Mutating a nanobody against a bacterial CdiI immunity protein

The starting design is a 120-residue nanobody modelled against a bacterial CdiI immunity protein domain-containing protein, using a target sequence that may cover just one domain.

Target: MPYYSEIHYWLSTYCNVGSSDQRAVETFVDCETRERVHSLRTQLYAVSQGKYDEEEFIRQLGRERKNRHGSFQAWAKIMLQWIAQYSRN

Starting nanobody: EVQLVESGGGLVQPGGSLRLSCTTSTSSSLVKERGWYRQAPGKQRELVASILSSGRIYYADSMKGRFTISRDNARNTVFLEMNNLTTEDTAVYYCNALVRVSPRYKKAYWGQGTQVTVSS

This is the structural model for those sequences.
């Protein structure tokens, strides 16, 4: 299964300060280059298509994210919507 | 290692005002975002306000209208002006900075916190 380095970077850098996922996405889009935002989008798209290890994602992202959204696929789809929203300047 | 030093906390009566300051040890050109968080006893730490290097500002909904974030990049300092304080604002206030530590990576750094106590 692919290693999602950009998701991991986003989580450790933008989420672990106590921000919500939505705020962390907004900050990421504001603070990172367009190239890096595109890389995160690409990885989230793969997750939205089911291309991830469930046990690894529970360990790294937490079961609460899965429970809140129903699945990591659904979580990734919402993340993609937020990226699109905050990329419209 | 980036160090953040907060100051300006203290005891104030309800309705009073305080101004917090936070100075970072690194150049403002490397700082992508500065923020203020607070943690009251028994509660989770929450974002109060932040300012990006672009100047874009965010306030948590509960703080809108009473708190103002500002910065002085030449002095590597961010400020939080707090007005019309209530006992519910009693907390330790933490400065946070998102700093570019290499061409590809950023890291968040925290200060040690400054106590704000609002009581009669």

Numbering runs sequentially along each chain and follows no antibody scheme. In CDR1, binder E33 forms a salt bridge with target R23. In CDR2, S50 hydrogen-bonds to that arginine and Y58 lies against it, L52 rests on target D30 and C31, and R56 pairs with target E26 and D30. In CDR3, L98 sits against target Y14 and C31, R104 makes a backbone hydrogen bond with target R36, and Y105 leans on target Y9. Binder K106 has a backbone hydrogen bond with Y9 and a salt bridge with target E32.

All structures and outcomes here come from computation, and none is measured. Mutations are always in the binder, and each design is compared with the parent, the best design so far.

Is the K32M/L52N/N96M/R104E design predicted to bind worse than the parent? Yes, it is worse. Binder M32 settles against target C31, which the lysine only grazed, and M96 reaches target V17. N52 trades leucine's packing on D30 and C31 for a hydrogen bond to D30. E104 keeps the backbone bond with target R36. The added packing may not make up for the lost leucine, but no mutation can be singled out.

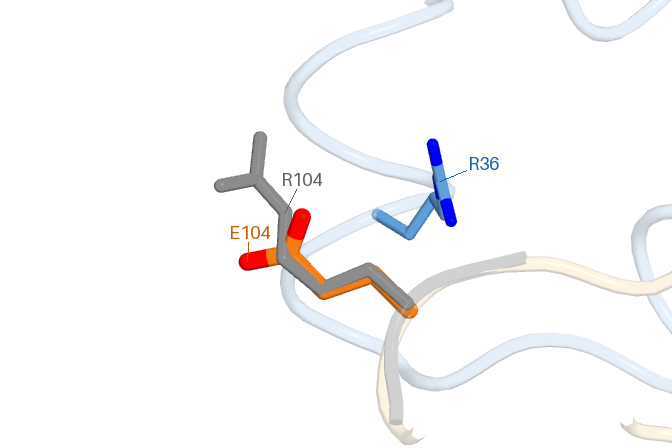
R104E is shown beside target R36, with the old side chain gray, the new one orange and target residues blue. Each close-up shows one of several predicted models, with close polar atoms joined by dashes; some don't hold up in repeat predictions, and the text doesn't count them.

Is the predicted effect of L52F/Y58N on affinity enhancing, neutral or detrimental? Strongly detrimental, and the binder has no reliable placement on the target. Phenylalanine puts a rigid ring where leucine met target D30 and C31, while asparagine removes the ring that lay against target R23. Either could be responsible.

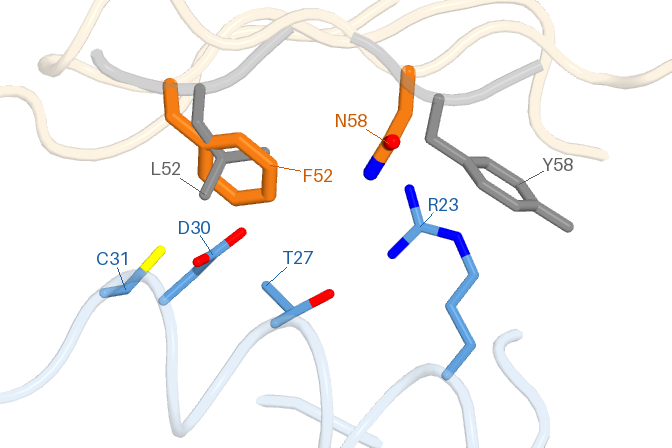
L52F and Y58N are shown with target R23, T27, D30 and C31.

True or false: R56G/L98I/R104S/Y105R weakens predicted binding. True, by a wide margin, and the modelled complex becomes uncertain. Glycine cannot make the salt bridges to target E26 and D30, isoleucine reshapes the side chain facing target Y14 and C31, and the ring on target Y9 is gone. Their separate costs are unknown.

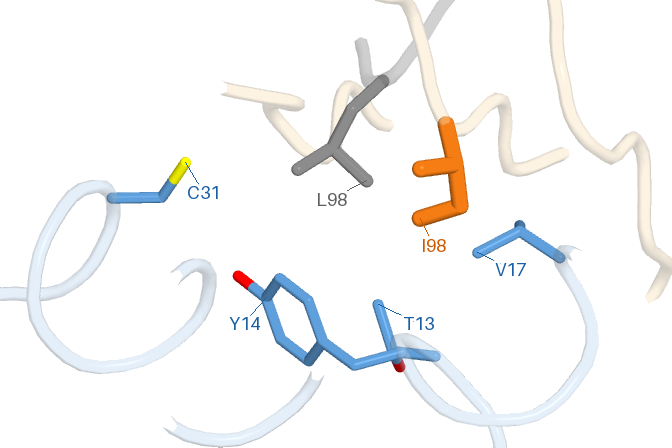
L98I is shown with target T13, Y14, V17 and C31.

How does predicted binding shift, if at all, with E33I/R56L? It drops steeply, leaving no trustworthy pose. Hydrophobic side chains replace the glutamate paired with target R23 and the arginine paired with target E26 and D30. Leaving that charged patch without these partners is a plausible cause.

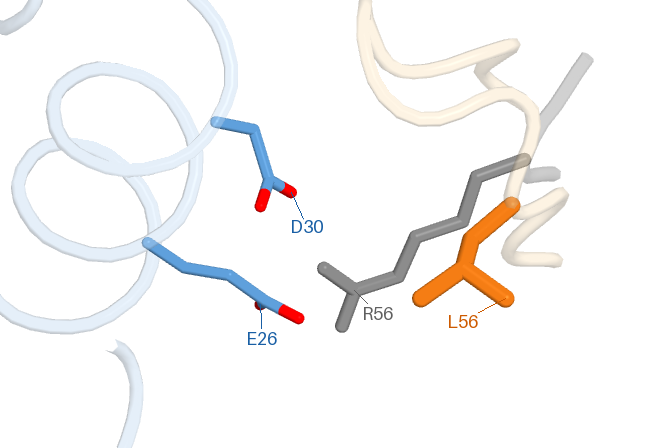
R56L, overlaid on the parent's pose, is shown with target E26 and D30.

Is S50A/R56Q expected to bind worse than the parent? Yes, far worse, with no dependable arrangement of the chains. Alanine lacks the hydroxyl that bonds to target R23. Glutamine can hydrogen-bond but offers target E26 and D30 no positive charge. Losing that charge is a recurring suspect, though always alongside other changes.

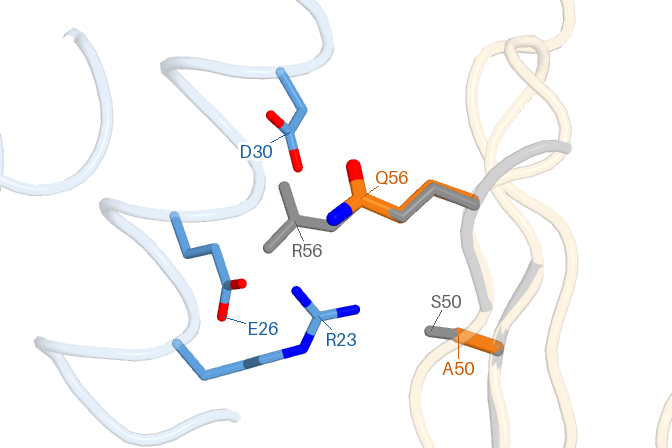
R56Q and S50A, overlaid on the parent's pose, are shown with target R23, E26 and D30.

How would you classify the computed effect of L52V/Y58T/L98I/R104F? Heavily detrimental, and the binder's position is unresolved. Valine and threonine are shorter than the residues that covered target D30, C31 and R23, and isoleucine branches closer to the backbone than the leucine beside target Y14. Poorer packing is a reasonable guess, with the role of F104 unknown.

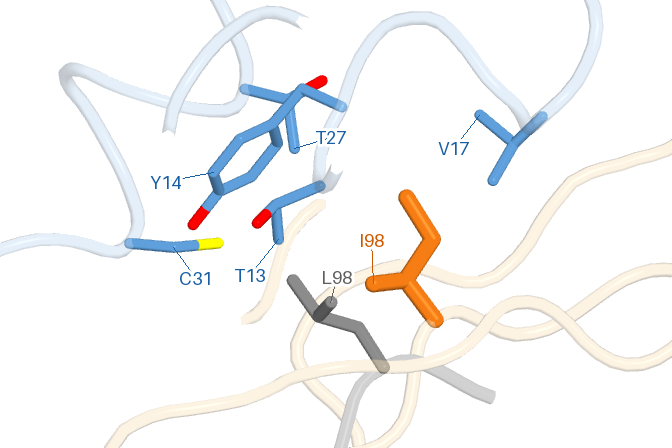
L98I is shown with target T13, Y14, V17, T27 and C31.

True or false: S50E makes the nanobody a weaker binder in the model. True, much weaker, and this mutation alone leaves no credible pose. An acid near target R23 sounds attractive, but serine already hydrogen-bonds to that arginine. Glutamate may be too long for the space, or may bring its charge too near binder E33.

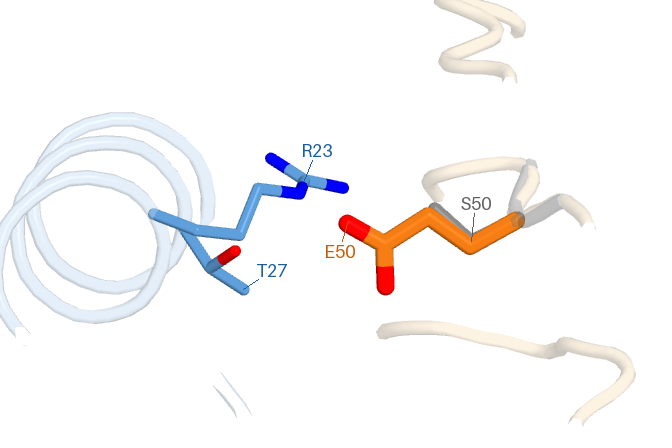
S50E, overlaid on the parent's pose, is shown with target R23 and T27.

Which way, if any, does R56K/K106N move predicted binding? Upward, and this design becomes the parent. Binder K56 preserves the salt bridges to target E26 and D30. N106 gives up the salt bridge with target E32 but hydrogen-bonds to both E32 and Y14, keeping the backbone bond with Y9. Binder Y105 also gains packing on target R36. The compact amide appears to suit this polar spot, although the credit belongs to the pair.

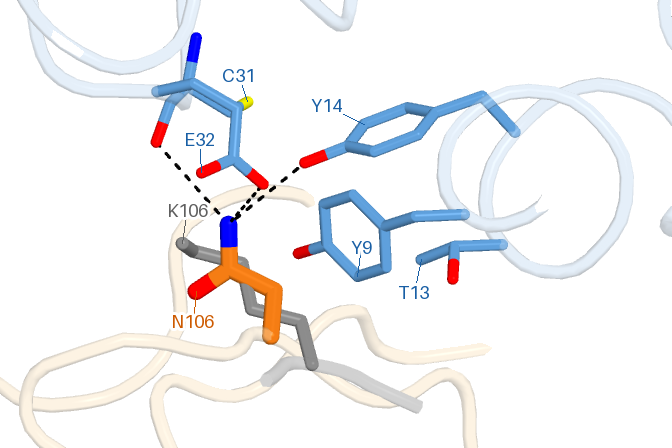
K106N is shown with target Y9, T13, Y14, C31 and E32.

Is E33D/L52F/R104K/N106D a worse predicted binder than the new parent? Yes, very much so, and its placement is unreliable. Aspartate at 106 cannot donate side-chain hydrogen bonds as asparagine does, and it sets a negative charge beside target E32. That is a likely liability, but the shorter acid at 33, the ring at 52 and the lysine at 104 arrive with it.

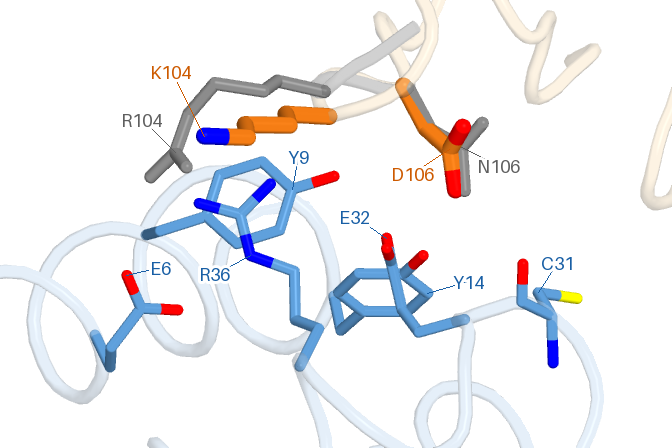
N106D and R104K, overlaid on the parent's pose, are shown with target E6, Y9, Y14, C31, E32 and R36.

Is E33D alone predicted to be enhancing, neutral or detrimental? Neutral, so the parent stays. The shorter side chain loses the salt bridge to target R23 and only brushes T27 and C31. That bridge seems dispensable here, and E33D alone is unlikely to explain the previous result.

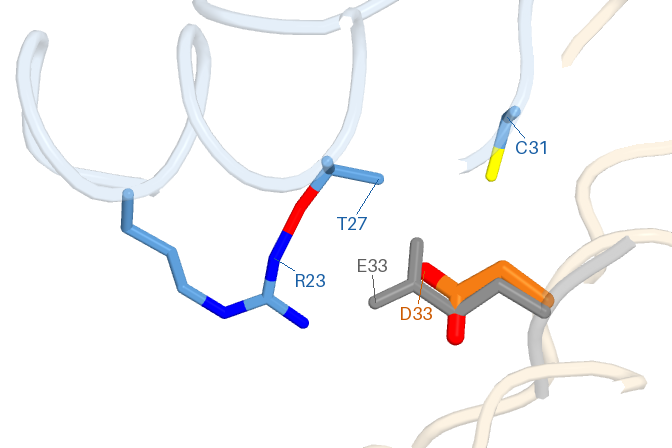
E33D is shown with target R23, T27 and C31.

True or false: R104Y/Y105Q lowers predicted affinity. False; it barely shifts, and the parent is retained. Binder Y104 keeps the backbone bond with target R36 and removes a positive charge close to it. Q105 makes only glancing contact with target Y9 and R36, where tyrosine packed. Either both changes matter little or their effects cancel.

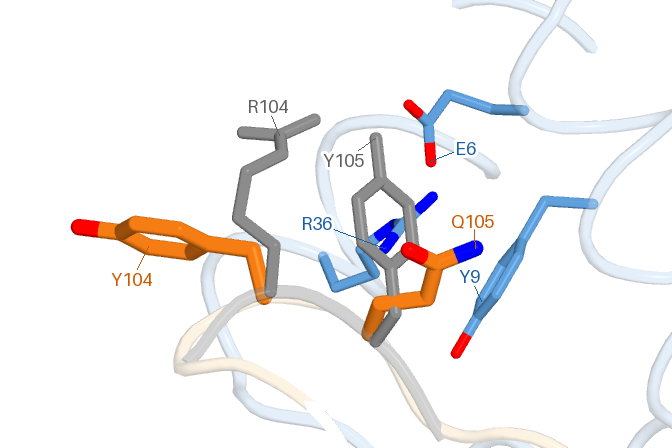
R104Y and Y105Q are shown with target E6, Y9 and R36.

What happens to modelled binding with K32L/Y58Q/Y105W/N106S? It goes down. Binder L32 still contacts target C31, and Q58 stays against R23 while adding hydrogen bonds to R23 and E26. However, W105 keeps only the Y9 packing, S106 loses the hydrogen bonds to target Y14 and E32, and binder L98 leaves C31. Elsewhere, binder S54 bonds to D30, and binder R100 pairs with E32 while approaching the like-charged R36. The losses around CDR3 may outweigh the new polar contacts.

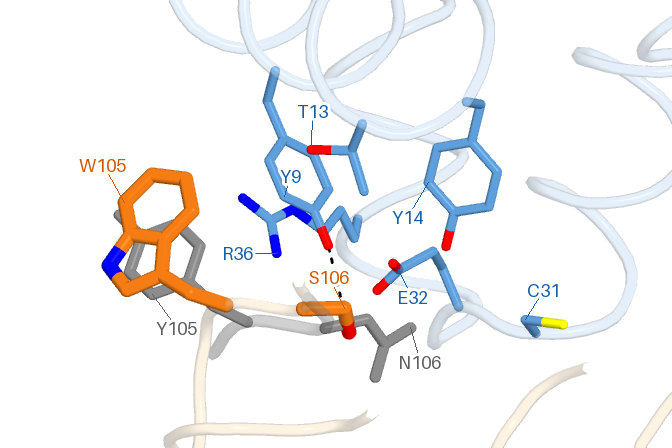
N106S and Y105W are shown with target Y9, T13, Y14, C31, E32 and R36.

Does L98Q/R104Y bind worse than the parent in the prediction? Yes, far worse, with no convincing complex. Because R104Y was tolerated alongside Y105Q, suspicion falls on L98Q. It puts a polar amide where leucine packed against target Y14 and C31, a patch that probably needs a nonpolar partner.

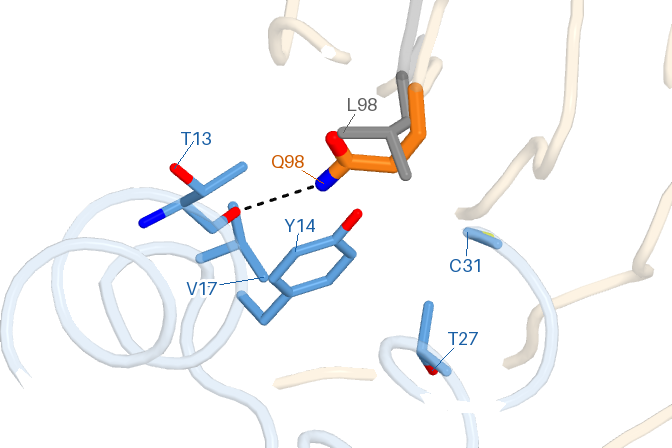
L98Q is shown with target T13, Y14, V17, T27 and C31.

How should the predicted effect of L52Y be classed? Enhancing, and the mutation is carried forward. Where the parent's leucine rested on target D30 alone, tyrosine spans T27, D30 and C31 and hydrogen-bonds to R23 and T27. The framework adjusts too: binder R45 and L47 form main-chain hydrogen bonds with target G18, and W110 meets target N16. The gain comes despite losing the salt bridges from binder E33 to R23 and binder K56 to D30, and the packing of binder Y37 on V17. The hydroxyl may distinguish tyrosine from phenylalanine, though L52F never appears alone.

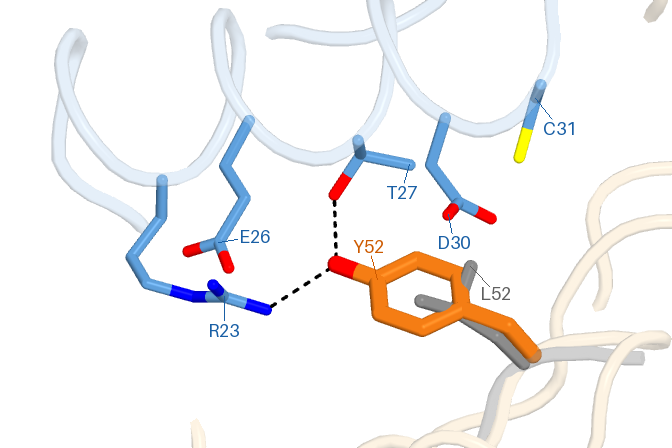
L52Y is shown with target R23, E26, T27, D30 and C31.

True or false: K56I/Y58D/L98P/N106E weakens computed binding. True, severely, and no pose can be trusted. The mutations remove the charge paired with target E26 and the ring on R23, put a backbone-constraining proline by Y14 and C31, and place an acid beside target E32. Any of these could contribute.

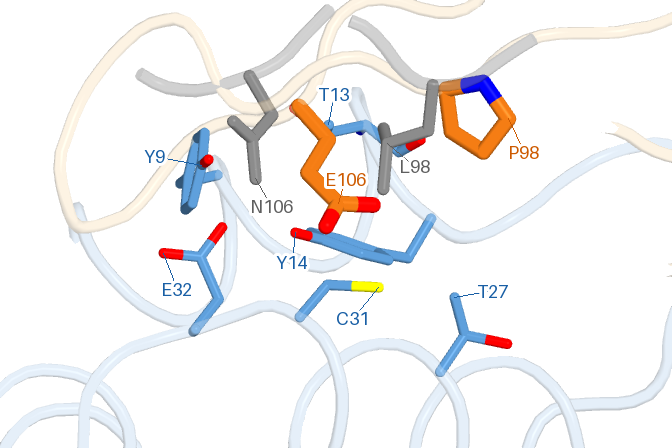
N106E and L98P, overlaid on the parent's pose, are shown with target Y9, T13, Y14, T27, C31 and E32.

Does predicted binding shift with K32S/E33L/Y52K/A108F? It rises, giving a new parent. Binder F108 packs against target Y14 and V17, where alanine merely skimmed T13. K52 gives up tyrosine's hydrogen bonds, lies along target E26 and D30, and takes over the E26 salt bridge from binder K56. S32 and L33 make no lasting contact, while binder R34 now pairs with D30. Binder Y37 returns to V17 and R45 bonds to its backbone, as R45 leaves G18 and W110 leaves N16. Fuller hydrophobic cover and rearranged charge pairs could both help, but neither is isolated.

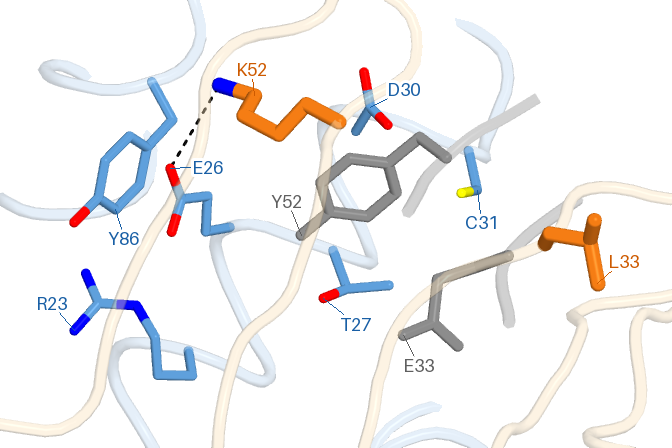
Y52K and E33L are shown with target R23, E26, T27, D30, C31 and Y86.

Is R104Y alone predicted to bind worse than this parent? No, it is about equivalent, and the parent stays. Tyrosine loses a salt bridge that the arginine now makes with target E6, but also removes the like charge near target R36, and the backbone bond survives. The two electrostatic changes may offset each other.

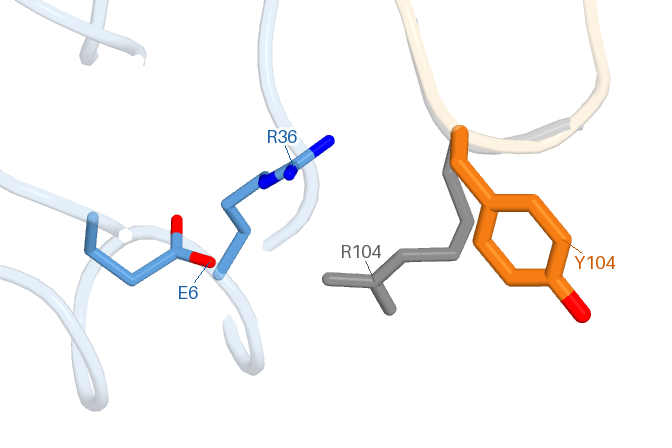
R104Y is shown with target E6 and R36.

The best design overall carries K32S/E33L/L52K/R56K/K106N/A108F relative to the start. It is predicted to bind far better, with a confidently modelled interface.

Final nanobody: EVQLVESGGGLVQPGGSLRLSCTTSTSSSLVSLRGWYRQAPGKQRELVASIKSSGKIYYADSMKGRFTISRDNARNTVFLEMNNLTTEDTAVYYCNALVRVSPRYNKFYWGQGTQVTVSS

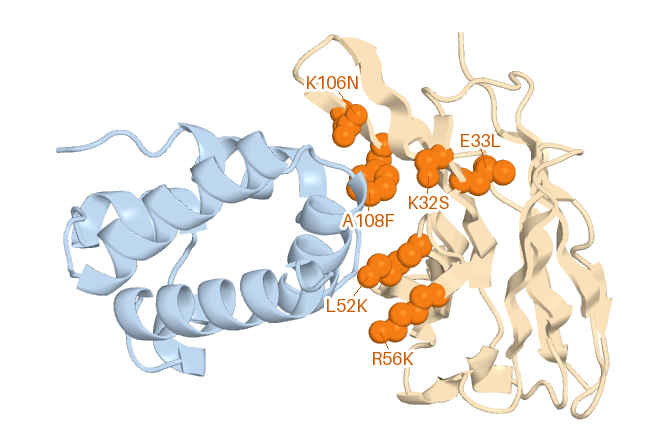
The whole final complex is shown with the target pale blue, the binder pale orange and side chains that differ from the start as orange spheres.

For this target, the predictions favor nonpolar cover over Y14, V17 and C31, supplied by binder L98 and F108 with framework Y37 and W110. Framework R45 and L47 add hydrogen bonds to the backbone at target V17 and G18. Every design replacing L98 fares badly, even with isoleucine, though all carry other mutations.

The predictions also favor positive partners for target E26, D30 and E32, finally provided by binder K52, R34 and R100. Position 52 does well with a long side chain bearing a polar tip, tyrosine or lysine, and binder S53 adds hydrogen bonds to D30. Asparagine at 106 suits target Y14 and E32, while serine at 50 and tyrosine at 58 are the safest choices near target R23. Positions 33 and 104 look more forgiving, and the contact that persists at 104 is through the backbone.

The clearest thing to avoid is glutamate at 50. On the weaker evidence of combined mutations, the predictions also disfavor acids at 106, a polar residue or proline at 98, and removing the positive charge at 56 while it is the partner for target E26.